A phenylalanine projects from a helix of the target, a phosphotransferase from Veillonella, where a strip of largely nonpolar surface meets a group of charged side chains. A minibinder of 75 residues lays its two helices across this site, and both touch the aromatic ring.

The target sequence is: MYILDIIQSVFNLKNNDIKLIPLKQGMTNNSFIFSINNERYIIRVPGLNTEKIINREQEFDVYQAIKGEEFIEPIIYIDKEKGYKISKFIENSHTVNPQDWNEISACLKRLRDFHNQLHRVEHCFDVFEHINYYESLMPNASIYEDYAETKKNIESLKPIIENLVKDWTLCHIDAVYDNFLVTEEQDVYLIDFEYAAMQDPDLDVAMFIVYSLFDRNEIDRIIDIYFEHQVTPLKRYKIYSYIAMAGLLWSNWCEAKQDETLLNSSYAKQQYNYAKNFYQIVFDEARNLSEFGELVNSYA

The starting binder sequence is: GLAEVVALLVQIIQLLQLMEALLTAIQAIEANGGDEELKEELKKQNREAKEELKKVVDEYDEAEAEDKEEEARKQ

Predicted starting complex, target first:
Amino acid sequence: MYILDIIQSVFNLKNNDIKLIPLKQGMTNNSFIFSINNERYIIRVPGLNTEKIINREQEFDVYQAIKGEEFIEPIIYIDKEKGYKISKFIENSHTVNPQDWNEISACLKRLRDFHNQLHRVEHCFDVFEHINYYESLMPNASIYEDYAETKKNIESLKPIIENLVKDWTLCHIDAVYDNFLVTEEQDVYLIDFEYAAMQDPDLDVAMFIVYSLFDRNEIDRIIDIYFEHQVTPLKRYKIYSYIAMAGLLWSNWCEAKQDETLLNSSYAKQQYNYAKNFYQIVFDEARNLSEFGELVNSYA
Amino acid sequence: GLAEVVALLVQIIQLLQLMEALLTAIQAIEANGGDEELKEELKKQNREAKEELKKVVDEYDEAEAEDKEEEARKQ
Repeated sequence: MYILDIIQSVFNLKNNDIKLIPLKQGMTNNSFIFSINNERYIIRVPGLNTEKIINREQEFDVYQAIKGEEFIEPIIYIDKEKGYKISKFIENSHTVNPQDWNEISACLKRLRDFHNQLHRVEHCFDVFEHINYYESLMPNASIYEDYAETKKNIESLKPIIENLVKDWTLCHIDAVYDNFLVTEEQDVYLIDFEYAAMQDPDLDVAMFIVYSLFDRNEIDRIIDIYFEHQVTPLKRYKIYSYIAMAGLLWSNWCEAKQDETLLNSSYAKQQYNYAKNFYQIVFDEARNLSEFGELVNSYA
Repeated sequence: GLAEVVALLVQIIQLLQLMEALLTAIQAIEANGGDEELKEELKKQNREAKEELKKVVDEYDEAEAEDKEEEARKQ
């Protein structure tokens, strides 16, 4: 099969019996484990319709830029055009438990460390462009009767975001707990950079939040942990705006995938609810910003 | 309407960012010693920004309340 041909070529094998063991059959990709000389590897096979959502040239460029980064998946092979990827299996690891605040804190520290490496690529992620793009991929009108109102409300955040200070760097964009691996040595790996692009690193904090379906108190706790309890009211406000935008982004992504199980999931419904609820919080909390401004700027 | 509410919120953000920048500059002068005249000018600008912020927040509250009334009438 074509997959086996790739493995044989990459490892300079003749005709070997390579056993592919399913590891993850996800929404965008299918992954398999295999062994060569008692070493385990993962091959990622792009799922159907991923070429409309994932830019494989961009992914390739990102992996080239971060190649020397410690605690990412070790890349053996990556196909720039078709998106097959072989990486070394990270032994003695597990995905993060979103109910374990020690593991959440470790993820947030790893994410902060990654952002501080200040990697750069020639690709940017524009949230509003992607909201519109995923909308264009939906086969029918949105399943949400109030979609036009919600879209208008989220678009009104654009001048607000444009007027907030940002520290552009390479961001993961999909920095959800499933993309962190914790080893027995307590190292935390960040994996799967298929969406990665230049952006405001504060957006990655919002992306972590919305995937995990956190409530308001948990969201504020995550923000505090990521900023080591040094977050300003304005930064927190920016992240609330990003949560609203991310909610609509991923809600549209869910509709674009055309998967009935996904559309009826609590994940999809909560993404749409984040868009509506955090839009309202952004406008309700403006007076709180004035009060926080007074407290932050007081001189004794 | 919504456009007025958004424009006022942008003004709030711009004022807060100005105040943060002024505070940072004032603290740098205090830490390193130096130009007392500049420090007092920056403090004056910060007080002016605080007063303007209070006005804009009041305008925002009125605009938001008016916008919510308009939305409630559209049935």

The phenylalanine is F283; like every target residue discussed here, it is numbered above 100, whereas binder positions run from 1 to 75. The binder's first helix sets V5, V6, L9, V10 and I13 against a surface that includes target I160, L164 and F283, while its second passes target D284, R287 and S290. Every structure, and every gain, loss or lack of change, is a computed estimate rather than a measurement. Each trial is compared with its parent, the best design up to that point.

Trial 1 makes the mutation N46D, and the predicted effect is neutral. The asparagine, on the second helix, only grazes target N297 and Y299. Aspartate rests against N297 and hydrogen-bonds to it, without evident benefit, so the starting design remains the parent.

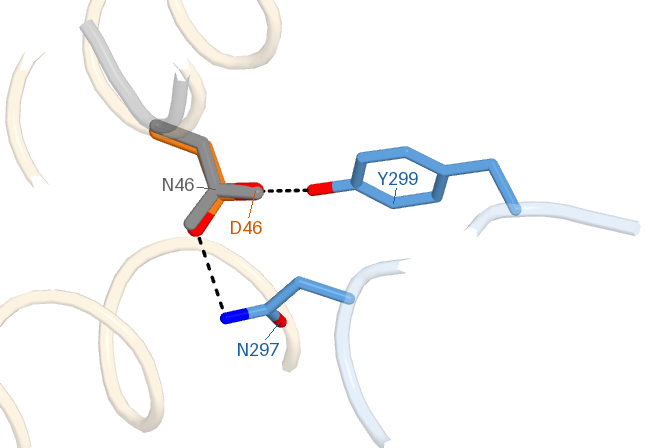
N46D is shown beside target N297 and Y299, with the old side chain in gray, the new one in orange and target residues in blue. The close-ups each come from a single predicted structure, whose polar contacts are dashed; some don't hold up in repeat predictions, and the text doesn't count them.

Trial 2, K68R, leaves predicted binding about the same. Lysine and arginine both form a salt bridge from the second helix to target D284, which suggests that either positive side chain serves. The lysine stays.

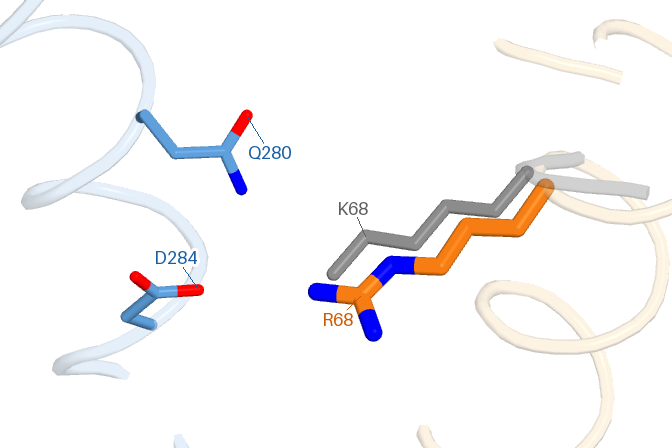
K68R is shown with target Q280 and D284.

In trial 3, L9V is expected to bind about as well as the parent and is not kept. Leucine reaches target I160, Y237 and F283, whereas the shorter valine reaches only I160. Binder I13 also loses its contact with I160, and K68 its salt bridge. The contacts do not explain why these losses are tolerated, although valine does keep the position nonpolar.

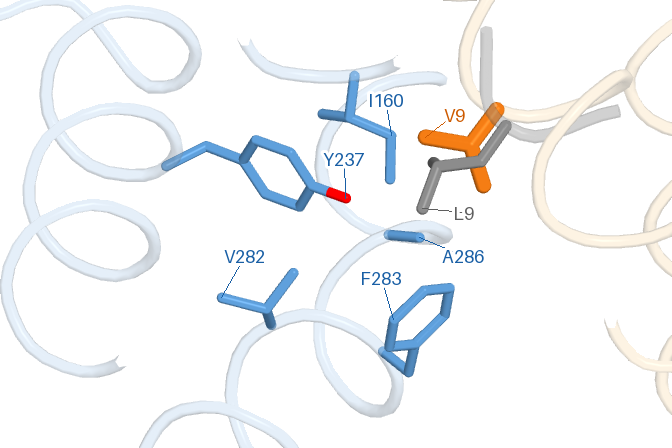
L9V is shown among target I160, Y237, V282, F283 and A286.

Trial 4 combines N46L and Y60F on the second helix, with a neutral predicted effect. L46 lies against target N297. F60 keeps the contact with target A286 but gives up both the packing against F283 and the hydrogen bond to its backbone. Near target D284, the unfavorable approach of E64 and the favorable bridge from K68 both disappear. Gains and losses may cancel, and neither mutation is retained.

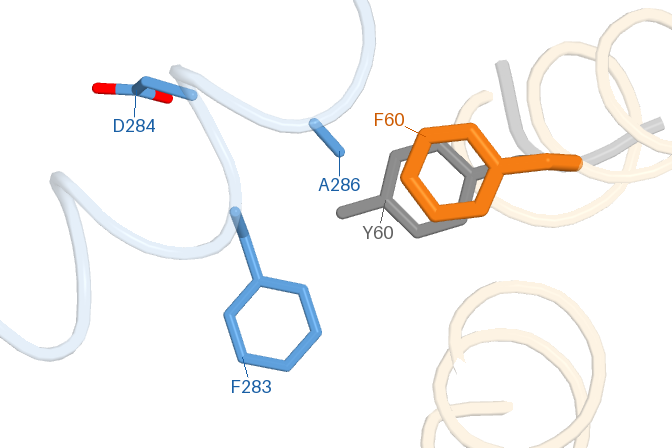
Y60F is shown with target F283, D284 and A286.

With I13A, in trial 5, the design is expected to be a weaker binder. Isoleucine sits against target I160 and L164, while alanine only brushes L164 and L234. Removing most of the side chain probably leaves this hydrophobic patch underfilled, despite new contacts from binder V6, I12 and Q17. The parent is unchanged.

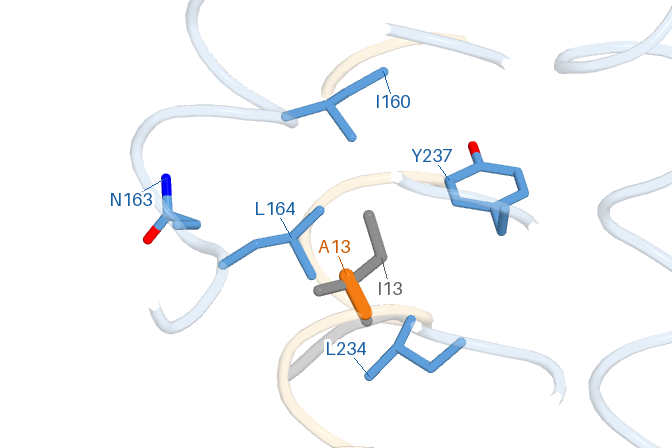
I13A is shown among target I160, N163, L164, L234 and Y237.

Trial 6 introduces E64H, and the predicted effect is positive. The glutamate holds a negative charge close to target D284. Histidine instead hydrogen-bonds to D284 and to the backbone of F283, against which it also packs. Binder I12, L16 and Q17 gain contacts as well. Relief of charge repulsion, together with the added packing, is a plausible cause, and this variant becomes the parent.

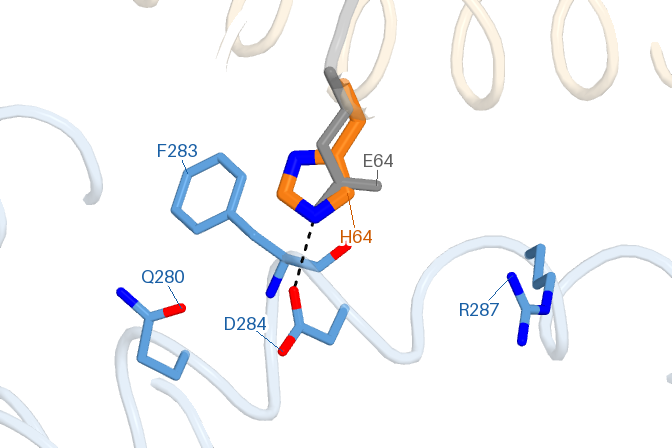
E64H is shown with target Q280, F283, D284 and R287.

For L9D, in trial 7, the predicted effect is strongly negative. Leucine touches target I160 and F283 in this parent; aspartate keeps I160, loses F283 and hydrogen-bonds to Y237. That bond probably cannot repay the cost of stripping water from a carboxylate among nonpolar side chains. A salt bridge from binder K50 to target E294 is also lost, and the mutation is discarded.

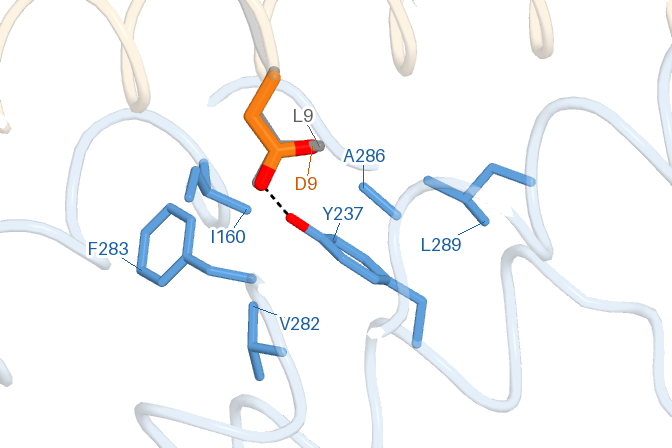
L9D is shown among target I160, Y237, F283 and their neighbors.

Trial 8 pairs L16M with R47Q, and no appreciable change in binding is predicted. On the first helix, methionine preserves the leucine's contacts with target L234 and L289 and exchanges F292 for G293. On the second, R47 scarcely reaches target N297, and glutamine finds no lasting partner. The K50 salt bridge is again absent. Neither mutation is carried forward.

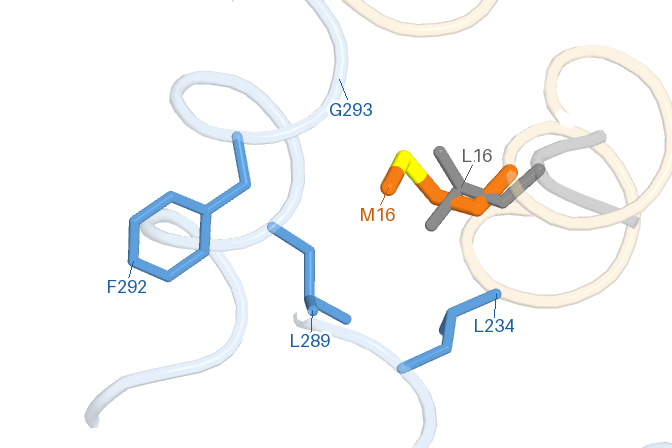
L16M is shown with target L234, L289, F292 and G293.

Trial 9 takes L16M alone, and the predicted effect is likewise neutral. Methionine again touches target L234 and L289 but not F292, and the binder loses the K50 salt bridge while gaining one from D58 to target R287. Either nonpolar side chain appears adequate here, and leucine remains.

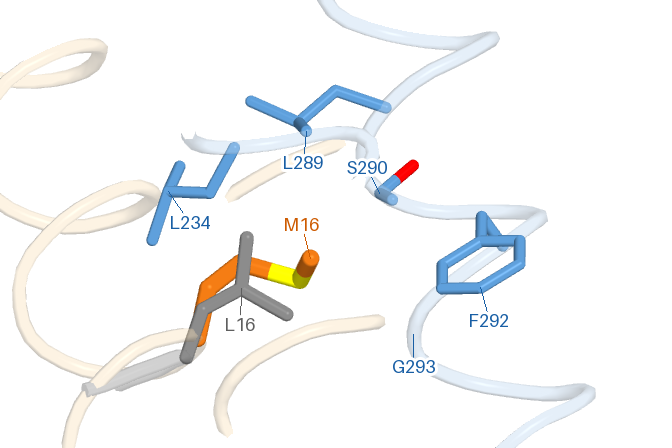
L16M is shown with target L234, L289, S290, F292 and G293.

The Q75K variant of trial 10 is expected to be neither a stronger nor a weaker binder. The terminal glutamine makes only glancing contact with target E149, whereas lysine forms a salt bridge with it. An ion pair at a presumably mobile, solvated chain end may be worth little, and the parent stands.

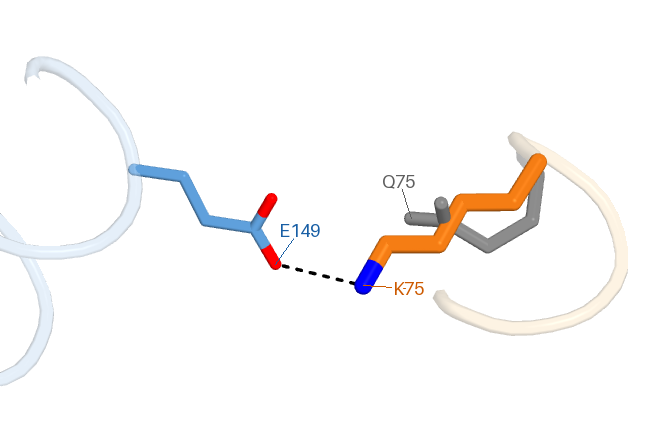
Q75K is shown beside target E149.

Trial 11 makes K50Y, which is expected to give a stronger binder. The lysine, on the second helix, bridges to target E294 and touches N297. Tyrosine gives up the charge pair and lies across G293, E294 and N297, while binder M19 and L23 gain contacts with N297 and A300, respectively. Glycine leaves room on a helix surface, so a broad ring may fit particularly well over G293. Y50 joins H64 in the parent.

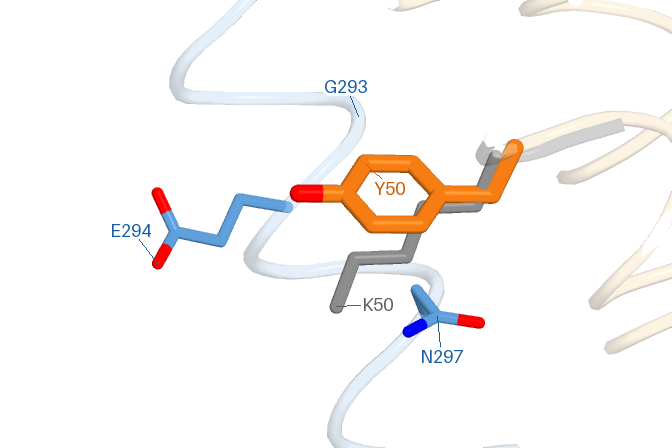
K50Y is shown with target G293, E294 and N297.

In trial 12, L2Q has a neutral predicted effect. At the start of the first helix, glutamine keeps the leucine's contact with target S156 and adds hydrogen bonds to N153 and Y279, while binder Q17 loses its contact with L164. Bonds at the rim may largely replace bonds to water. The parent keeps its leucine.

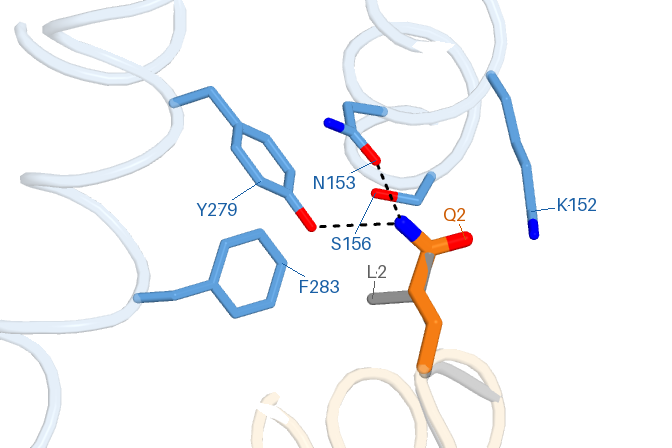
L2Q is shown among target K152, N153, S156, Y279 and F283.

Trial 13 shortens a first-helix side chain with L23V, and predicted binding is essentially unchanged. Valine meets the same target residues as leucine, V296, Y299 and A300, which may explain the tolerance despite some shifted contacts elsewhere. It is not adopted.

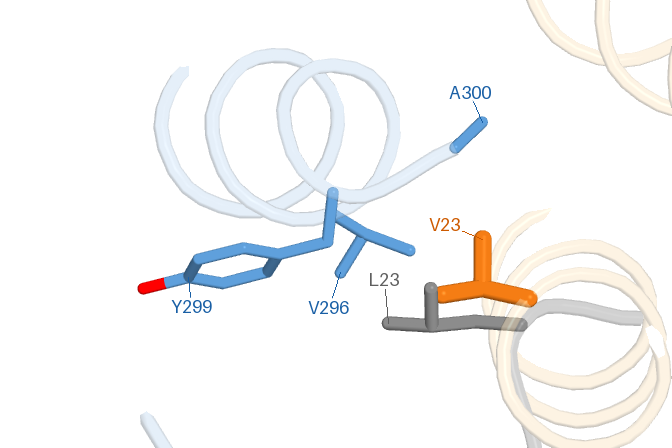
L23V is shown with target V296, Y299 and A300.

With I13E, in trial 14, the design is expected to be a far weaker binder. The isoleucine's contacts with target I160 and L164 vanish, glutamate makes no stable contact in their place, and the binder is modelled in a different pose. The original arrangement probably cannot accommodate a charge against this hydrophobic patch. I13 is retained.

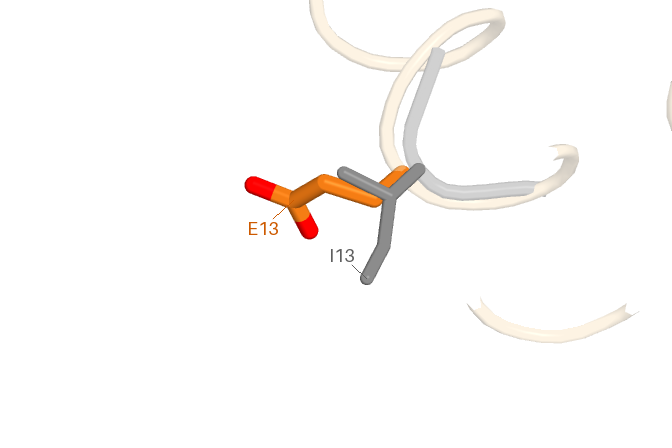
I13E is shown with the old binder laid onto the new pose, and no target residue is close enough to be drawn.

Trial 15 introduces L9I, and the predicted effect is positive. Isoleucine keeps the leucine's contacts with target I160, Y237 and F283 and adds A286. Nearby, binder V6 shifts from F283 to I160, and L2 and V57 also gain contacts. Because the two side chains are isomers, shape is the likely cause; valine branches in the same way as isoleucine but may be too short to give the benefit. I9 enters the parent.

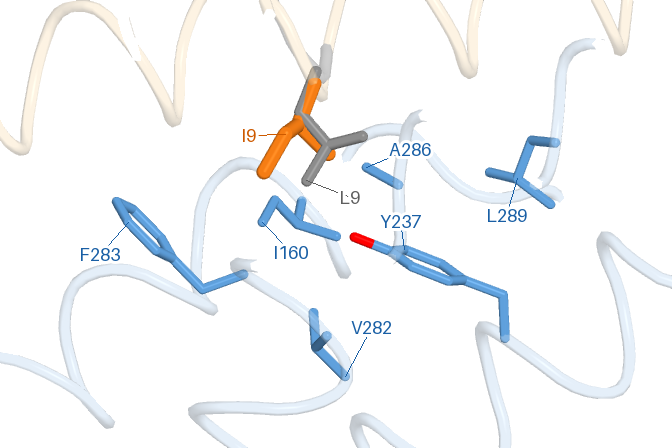
L9I is shown among target I160, Y237, V282, F283, A286 and L289.

Trial 16 combines L2Q and H64L, and the variant is expected to be a stronger binder. Q2 keeps the leucine's contacts with target S156 and F283, loses K152 and hydrogen-bonds to N153 and Y279. L64 lies against F283 and D284 as histidine does, without the hydrogen bond to D284, so that bond appears dispensable. Binder V6 regains F283, and Y60 adds hydrogen bonds to the target backbone at E285 and A286. L2Q alone is neutral on an earlier parent and H64L is never tried alone, so the gain cannot be assigned to either. Both are kept.

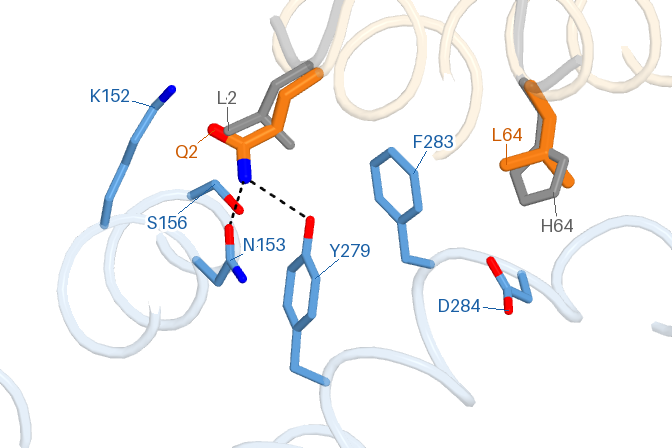
L2Q and H64L are shown with target K152, N153, S156, Y279, F283 and D284.

This variant is the best of the series. It differs from the start by L2Q, L9I, K50Y and E64L, has a confidently modelled interface, and is expected to be a much stronger binder.

Its sequence is: GQAEVVALIVQIIQLLQLMEALLTAIQAIEANGGDEELKEELKKQNREAYEELKKVVDEYDEALAEDKEEEARKQ

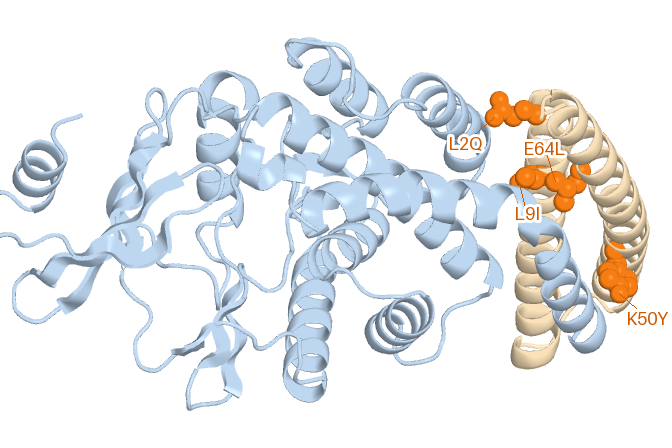
The whole final complex is shown with the target in pale blue, the binder in pale orange and the side chains that differ from the start as orange spheres.

The predictions favor a binder whose first helix presents well-fitted hydrophobic side chains to target I160, L164, Y237 and F283. Binder positions 9 and 13 are the most sensitive of those tested, and isoleucine does best at both. An acidic residue at either is strongly disfavored, and alanine appears too small at 13. Positions 16 and 23 extend the nonpolar face and tolerate conservative replacements, while Q14 and Q17, which are never varied, hydrogen-bond around target N163.

On the second helix, the predictions favor tyrosine at 50, over target G293, and an uncharged residue at 64 that can pack against F283 without repelling D284; the best design has leucine there, together with glutamine at 2. Y60 and the salt bridges from D61 and K68 complete this face in the model, though none is shown to be essential. Extra polar contacts at positions 2, 46 and 75 bring no predicted gain on their own. Against this target, the predictions reward close packing, with negative charge kept away from both the hydrophobic strip and D284.